# Editing a minibinder against an ArsR/SmtB family transcription factor

The surface this binder covers, on a bacterial ArsR/SmtB family transcription factor, is mostly helical, with a pair of strands and their connecting loop along one side. It mixes nonpolar patches with several arginines and lysines.

Target sequence: MKKSIVKNEDVLDEVALSISERDVELISSALTSPRRLQILKDVGAASGPYACTAISQSLQISAATLSYHIKELERAGLVEVIRDGKFMLLTLKREVLRAYAGYLSGF

Starting minibinder, 77 residues: SPPDVLENPILLFYFLFNNPRELAELVTSEEILEEVKREYREFIKELRNDPDEDRDKLIEAFKEGFRKFMEYVKEIN

Predicted complex (target, then binder):
């Protein structure tokens, strides 16, 4: 890891794709849930799109509960939902998470 | 054969939240409509016992999605 601290303003401009105040609010709200945090960890650790059925089995939660949390994560821009026929897969939008971390670290 | 969405409950409820109109367009028979209603009622029962800190928000979201779904079913048919 680089020794120098990258200025968050510069990172946000270069990576951002603009992170707005509304984006920050949605992401912060999404991250209040332990289940949504675990979903992000599992999806982020995967080497490709990750099956939602694997998430429901791993977290031992119902399809209804998982669908709600996926919607909240998608609304926050943290995941992309990919439909492949009857399968539902998730990928982590790392650039968004990185921009949010930059916002926090630039306080 | 039933639409792919009805075979995967995660997709069914994802559509109910995000795209209730699209789910309503998949209802091509009374049998399919009754299956969606049955799935909804079963999940509401399960959610009432879910320890999730967002449980009440989940229940409200399902009720709103289902209300819109039923409105669209009537509109389309």

The binder's first helix lies across target residues A63 to E74 and reaches R83 and M88 on the strands. Its third and fourth helices meet the target around A64 and Y68, and the loop between them sits by the target's R35 and R36.

At each step, a script edits the best design so far. Every structure and outcome here is computed, and none has been tested in the lab.

## 1. D50→Y/K57→F

Which is predicted to bind more tightly, D50→Y/K57→F or the starting design? The starting design. Binder D50 forms a salt bridge with target R35 and a hydrogen bond with T65, while binder K57 only grazes target Y68. The variant cannot be placed reliably on the target. Losing the aspartate's charge is a plausible cause, though the two edits are not separated.

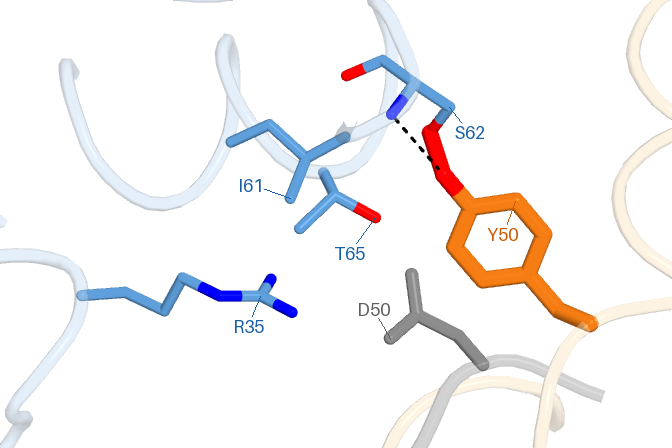
D50→Y near target R35, S62 and T65, with the old side chain gray, the new one orange and target residues blue. Throughout, dashed lines are the polar contacts of just the one model drawn; only those that persist from model to model count as bonds in the text.

## 2. L11→K/L47→M

Would L11→K/L47→M loosen the binder's hold? Probably not; the predicted hold stays about the same, and neither edit is kept. Binder L11 rests against target R83, K86 and M88. Lysine still meets R83 and M88, presumably through its long hydrocarbon stem, and hydrogen-bonds to the backbone of G85. Meanwhile, binder residue 47 leaves target A64, and binder F43 leaves A63. Gains and losses may cancel.

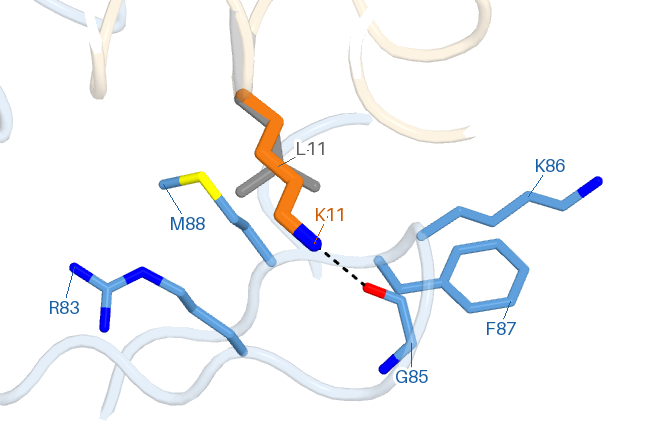
L11→K beside target R83, G85, K86 and M88.

## 3. I10→W

Would ordering I10→W give you a better binder? No, the prediction is a worse one. Binder I10 nestles among target C52, T53, A63, L66 and M88, and its backbone hydrogen-bonds to S67. With tryptophan, no dependable bound arrangement emerges, suggesting that the double ring is too large for this pocket.

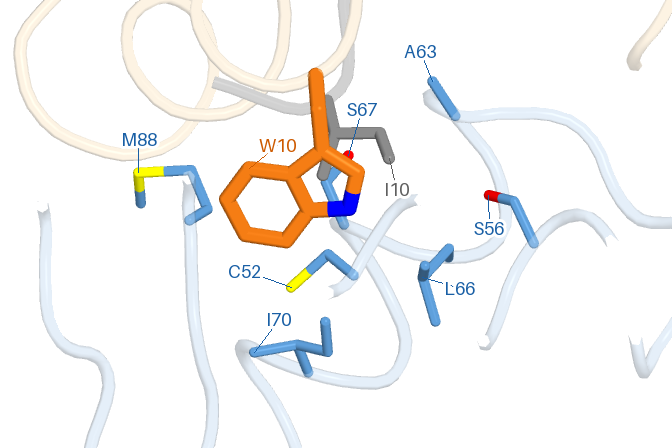
I10→W among target C52, A63, L66, S67 and M88.

## 4. P9→Q/D54→T

Compare P9→Q/D54→T with the best design so far: which is expected to bind more tightly? The unedited design, by a wide margin. Binder P9 lightly touches target A63 and S67, and binder D54 forms a salt bridge with target R36. Threonine cannot supply that charge, and replacing proline may alter the start of the first helix. Either could matter, but the variant's placement is too uncertain to tell.

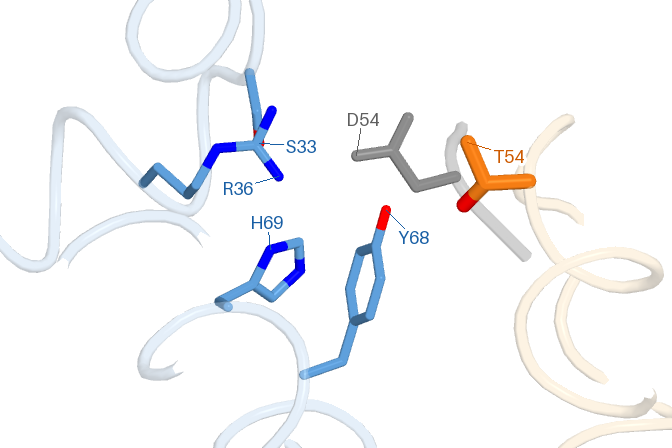
D54→T near target R36, Y68 and H69.

## 5. P9→V/F15→W

Is P9→V/F15→W likely to compromise the hold? Yes, severely, according to the prediction. Binder F15 lies against target R83, where tryptophan might be too bulky, but the variant has no trustworthy pose to inspect. Both variants lacking binder P9 fare far worse, which hints at a structural role for it, although each carries another edit.

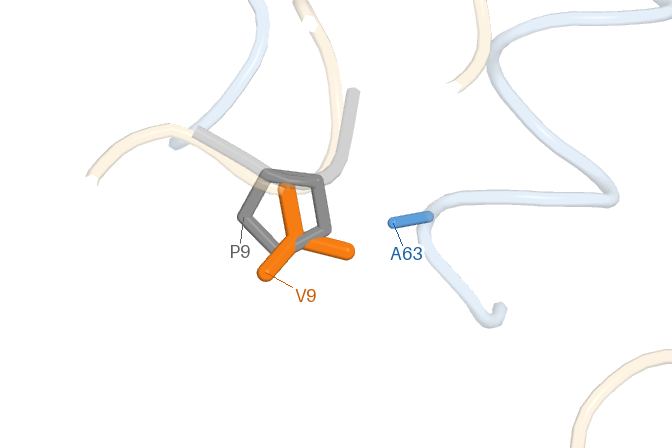
P9→V next to target A63.

## 6. L11→V/D52→Y

Would L11→V/D52→Y be a better binder to order? No, it is predicted to be worse, and its position on the target is unclear. Binder D52 pairs with the charge of target R35 and hydrogen-bonds to H69; tyrosine gives up that charge. Valine at binder position 11 may also fall short of target R83, K86 and M88.

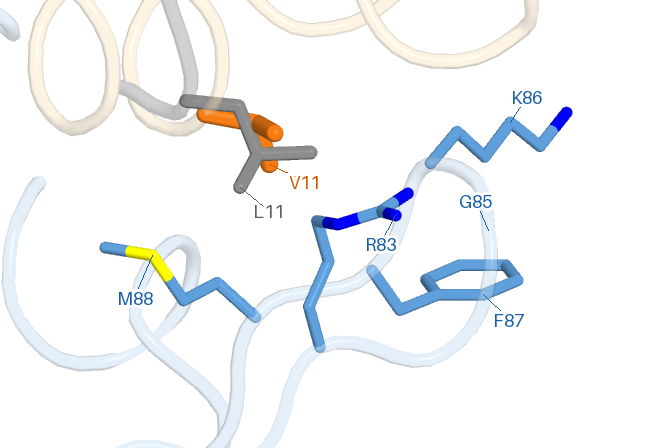
L11→V facing target R83, K86 and M88.

## 7. L58→I

Which should bind more tightly, L58→I or the starting design? The prediction favors L58→I, which becomes the best design so far. Both side chains sit on the binder's fourth helix against target T65 and Y68. Isoleucine branches closer to the backbone and may fit more neatly, but the unchanged contacts do not explain the gain.

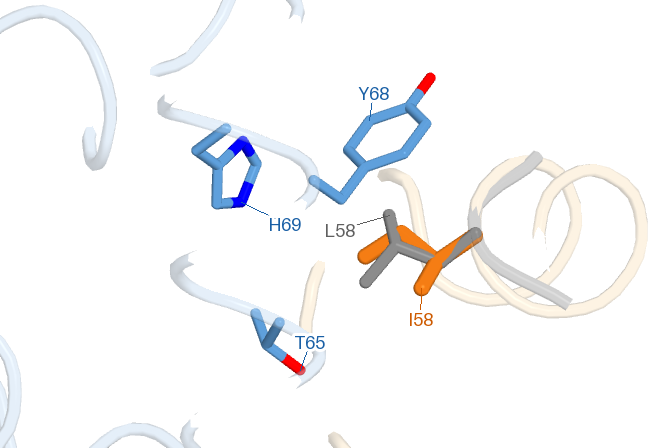
L58→I beside target T65, Y68 and H69.

## 8. F17→L

Would F17→L weaken the binder's grip? Unlikely; the predicted grip is far tighter, and the edit is carried forward. On the binder's first helix, F17 leans on target Y68 and K71. Leucine keeps both, also meets S67, and makes a hydrogen bond from its backbone to K71. The smaller side chain may let the helix settle closer than the rigid ring allows.

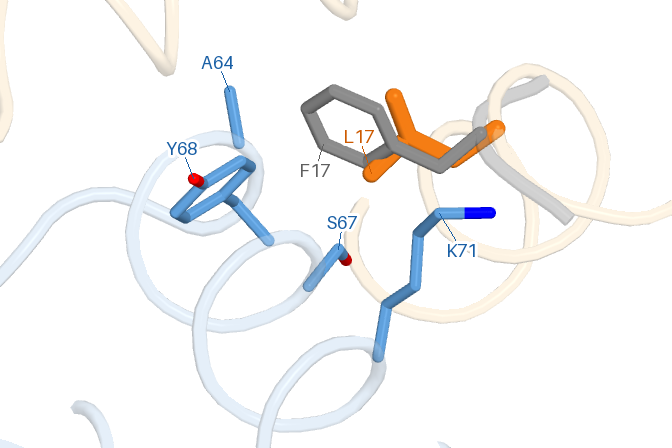
F17→L against target S67, Y68 and K71.

## 9. P51→D

Does P51→D buy you a better binder? No, an equivalent one by prediction, so proline stays. Binder P51 has no consistent partner on the target, whereas aspartate forms a salt bridge with target R35. Binder D50 and D52 already engage that arginine, so another acid may have little to add.

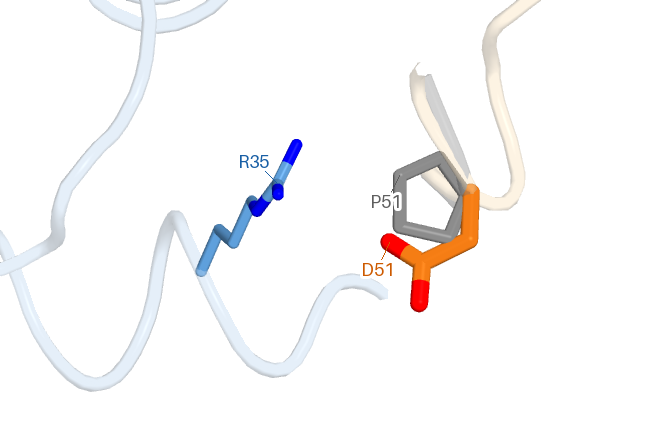
P51→D near target R35.

## 10. F15→L/F62→M

Set F15→L/F62→M beside the best design so far: which has the tighter predicted binding? The variant, and both edits are kept. Binder residue 15 still skims target R83, and binder residue 62 still rests on target A64. The gains lie elsewhere: binder Y14 packs against target E74, binder D54 meets target Y68, and binder E22 forms a salt bridge with R83. Removing one or both rings may let the binder reseat.

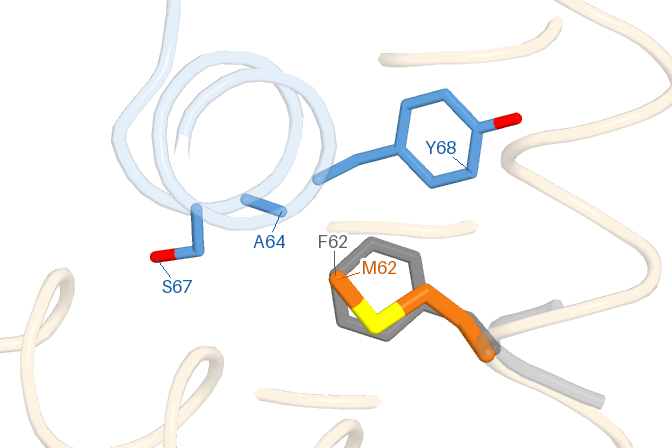
F62→M beside target A64, S67 and Y68.

## 11. E46→L/D50→W

Would E46→L/D50→W compromise the hold? Yes, the predicted hold is far weaker. Binder residue 46 only brushes target S62 either way. Tryptophan at 50, however, loses the salt bridge to target R35 and the hydrogen bond to T65. Nearby, binder D52 loses its packing on R35 and its bond to target H69, and binder D54 leaves target Y68. Together with step 1, this points to D50, though it is never edited alone.

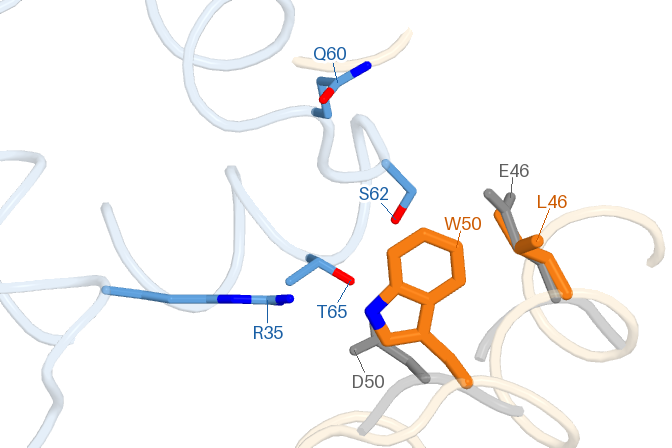
D50→W and E46→L near target R35, Q60, S62 and T65.

## 12. N18→T/F43→A

Would ordering N18→T/F43→A get you a better binder? Yes, a better one is predicted, and both edits carry forward. Threonine at binder position 18 touches target K71, as asparagine does. On the binder's third helix, alanine gives up most of the phenylalanine's contact with target A64. That ring appears dispensable, but the contacts do not reveal which edit helps or why.

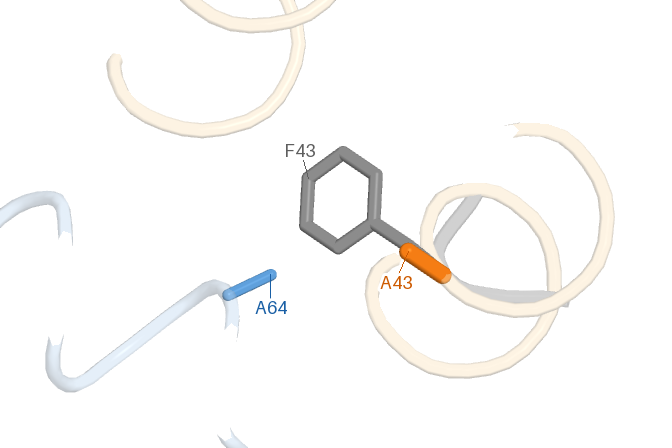
F43→A next to target A64.

## 13. N8→F

Which is modelled to bind more tightly, N8→F or the best design so far? Neither; they look equivalent, and asparagine stays. Binder N8 hydrogen-bonds to the backbone of target K86, whereas phenylalanine lies against that residue. Binder E7 and L11 lose their contacts with K86, and binder D4 loses target G85. The new packing may just offset these losses.

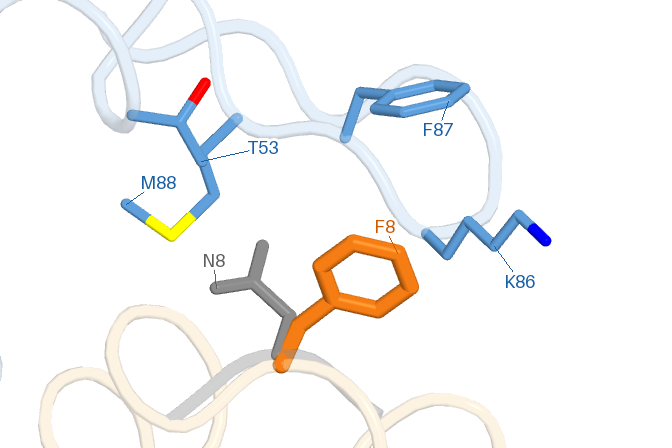
N8→F near target T53, K86, F87 and M88.

## 14. E22→K

Is E22→K likely to loosen the hold? No, the computed hold is about the same, and the edit is set aside. Reversing this charge on the binder's second helix removes the salt bridge with target R83, and lysine finds no lasting partner. The bridge seems to be worth little, as is common where water competes for charged groups.

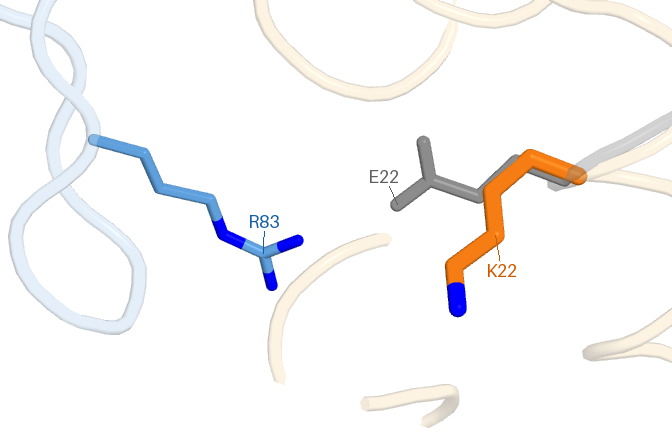
E22→K near target R83.

## 15. P51→D/M62→A

Would P51→D/M62→A make a better binder? No, it is predicted to be equivalent and is not kept. Aspartate again pairs with target R35, while alanine no longer reaches target A64, and binder L47 loses A64 too. Since P51→D alone is neutral in step 9, the methionine's contact may be a minor one.

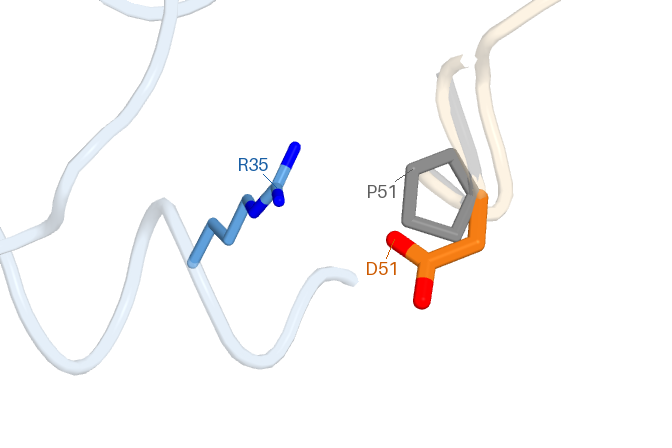
P51→D beside target R35.

## 16. K68→E

Between K68→E and the best design so far, which is expected to bind more tightly? Neither, so lysine remains. This position on the binder's fourth helix makes no sustained contact with the target with either charge, which probably explains the tie.

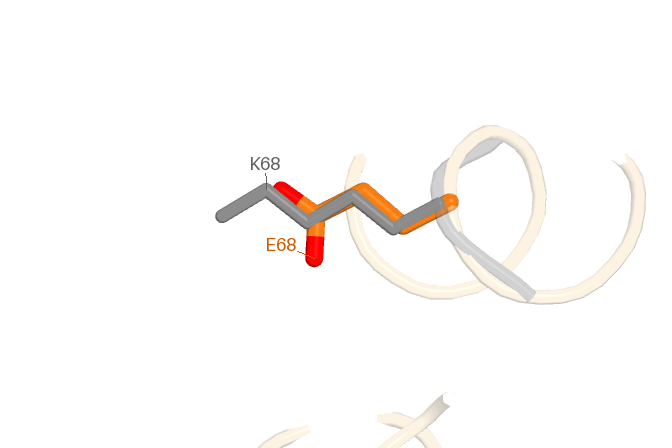
K68→E on the binder, with no target residue close enough to draw.

## 17. E7→Q/L17→Q

Would E7→Q/L17→Q undermine the grip? Probably not; the predicted grip is much the same, and neither edit is adopted. Binder Q7 still touches target K86 but loses the salt bridge. Binder Q17 stays against target Y68 and K71 and hydrogen-bonds to S67. Binder L15 also settles against target R83, and binder K57 against Y68. Size and flexibility may matter more at position 17 than being nonpolar.

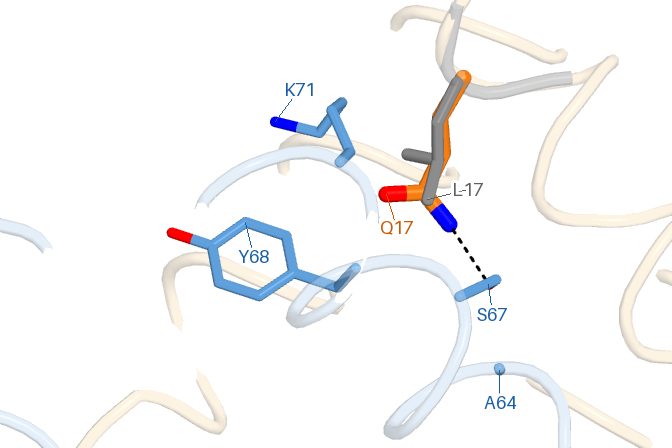
L17→Q against target S67, Y68 and K71.

## 18. E22→D

Would ordering E22→D improve on what you have? No, the prediction is an equivalent binder, so glutamate stays. Aspartate keeps the charge but is one carbon shorter, and the salt bridge to target R83 disappears. As in step 14, losing it has no evident cost.

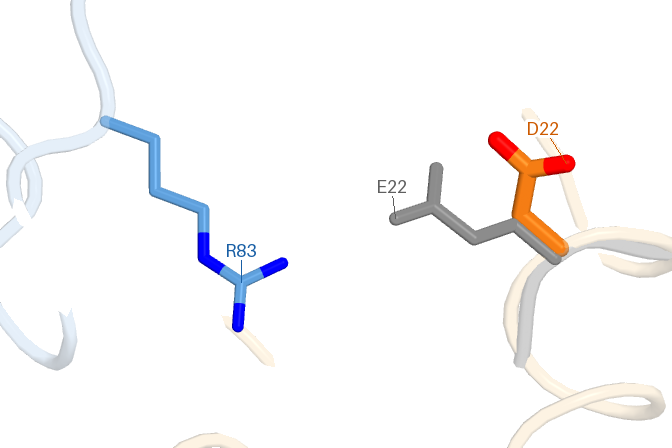
E22→D near target R83.

## The best design

The best design overall comes from step 12 and carries F15→L/F17→L/N18→T/F43→A/L58→I/F62→M. It is predicted to bind far better than the starting design, and its interface is modelled with confidence.

Final sequence: SPPDVLENPILLFYLLLTNPRELAELVTSEEILEEVKREYREAIKELRNDPDEDRDKIIEAMKEGFRKFMEYVKEIN

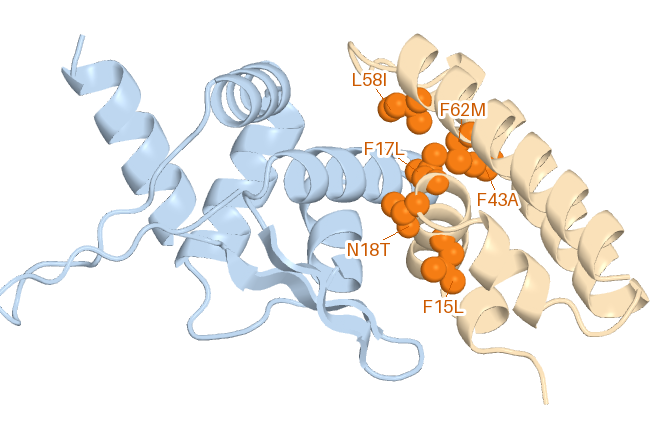
The whole final complex, with the target pale blue, the binder pale orange and side chains that differ from the start as orange spheres.

## What this target wants from a binder

The predictions favor a first helix with closely fitting, mostly nonpolar side chains. Binder I10 fills the pocket around target L66 and M88, where tryptophan fares worse. Binder L11 covers target R83 and M88, and binder Y14, never edited, lies on target I70 and V81 while hydrogen-bonding to E74. At binder position 17, leucine in place of phenylalanine gives the largest gain.

They also favor an acidic loop, with binder D50, D52 and D54 facing target R35 and R36. Every variant that replaces one of these aspartates does worse, though always alongside a second edit. An extra acid at binder position 51 adds nothing evident, and the salt bridge from binder E22 appears optional.

Around target A64, T65 and Y68, the predictions prefer isoleucine to leucine at binder position 58, and paired edits that remove the rings at 43 and 62 come out ahead. On this evidence, keep the loop aspartates, be cautious about replacing binder P9, and avoid bulky aromatics at binder positions 10 and 17, and probably at 15 and 50 as well.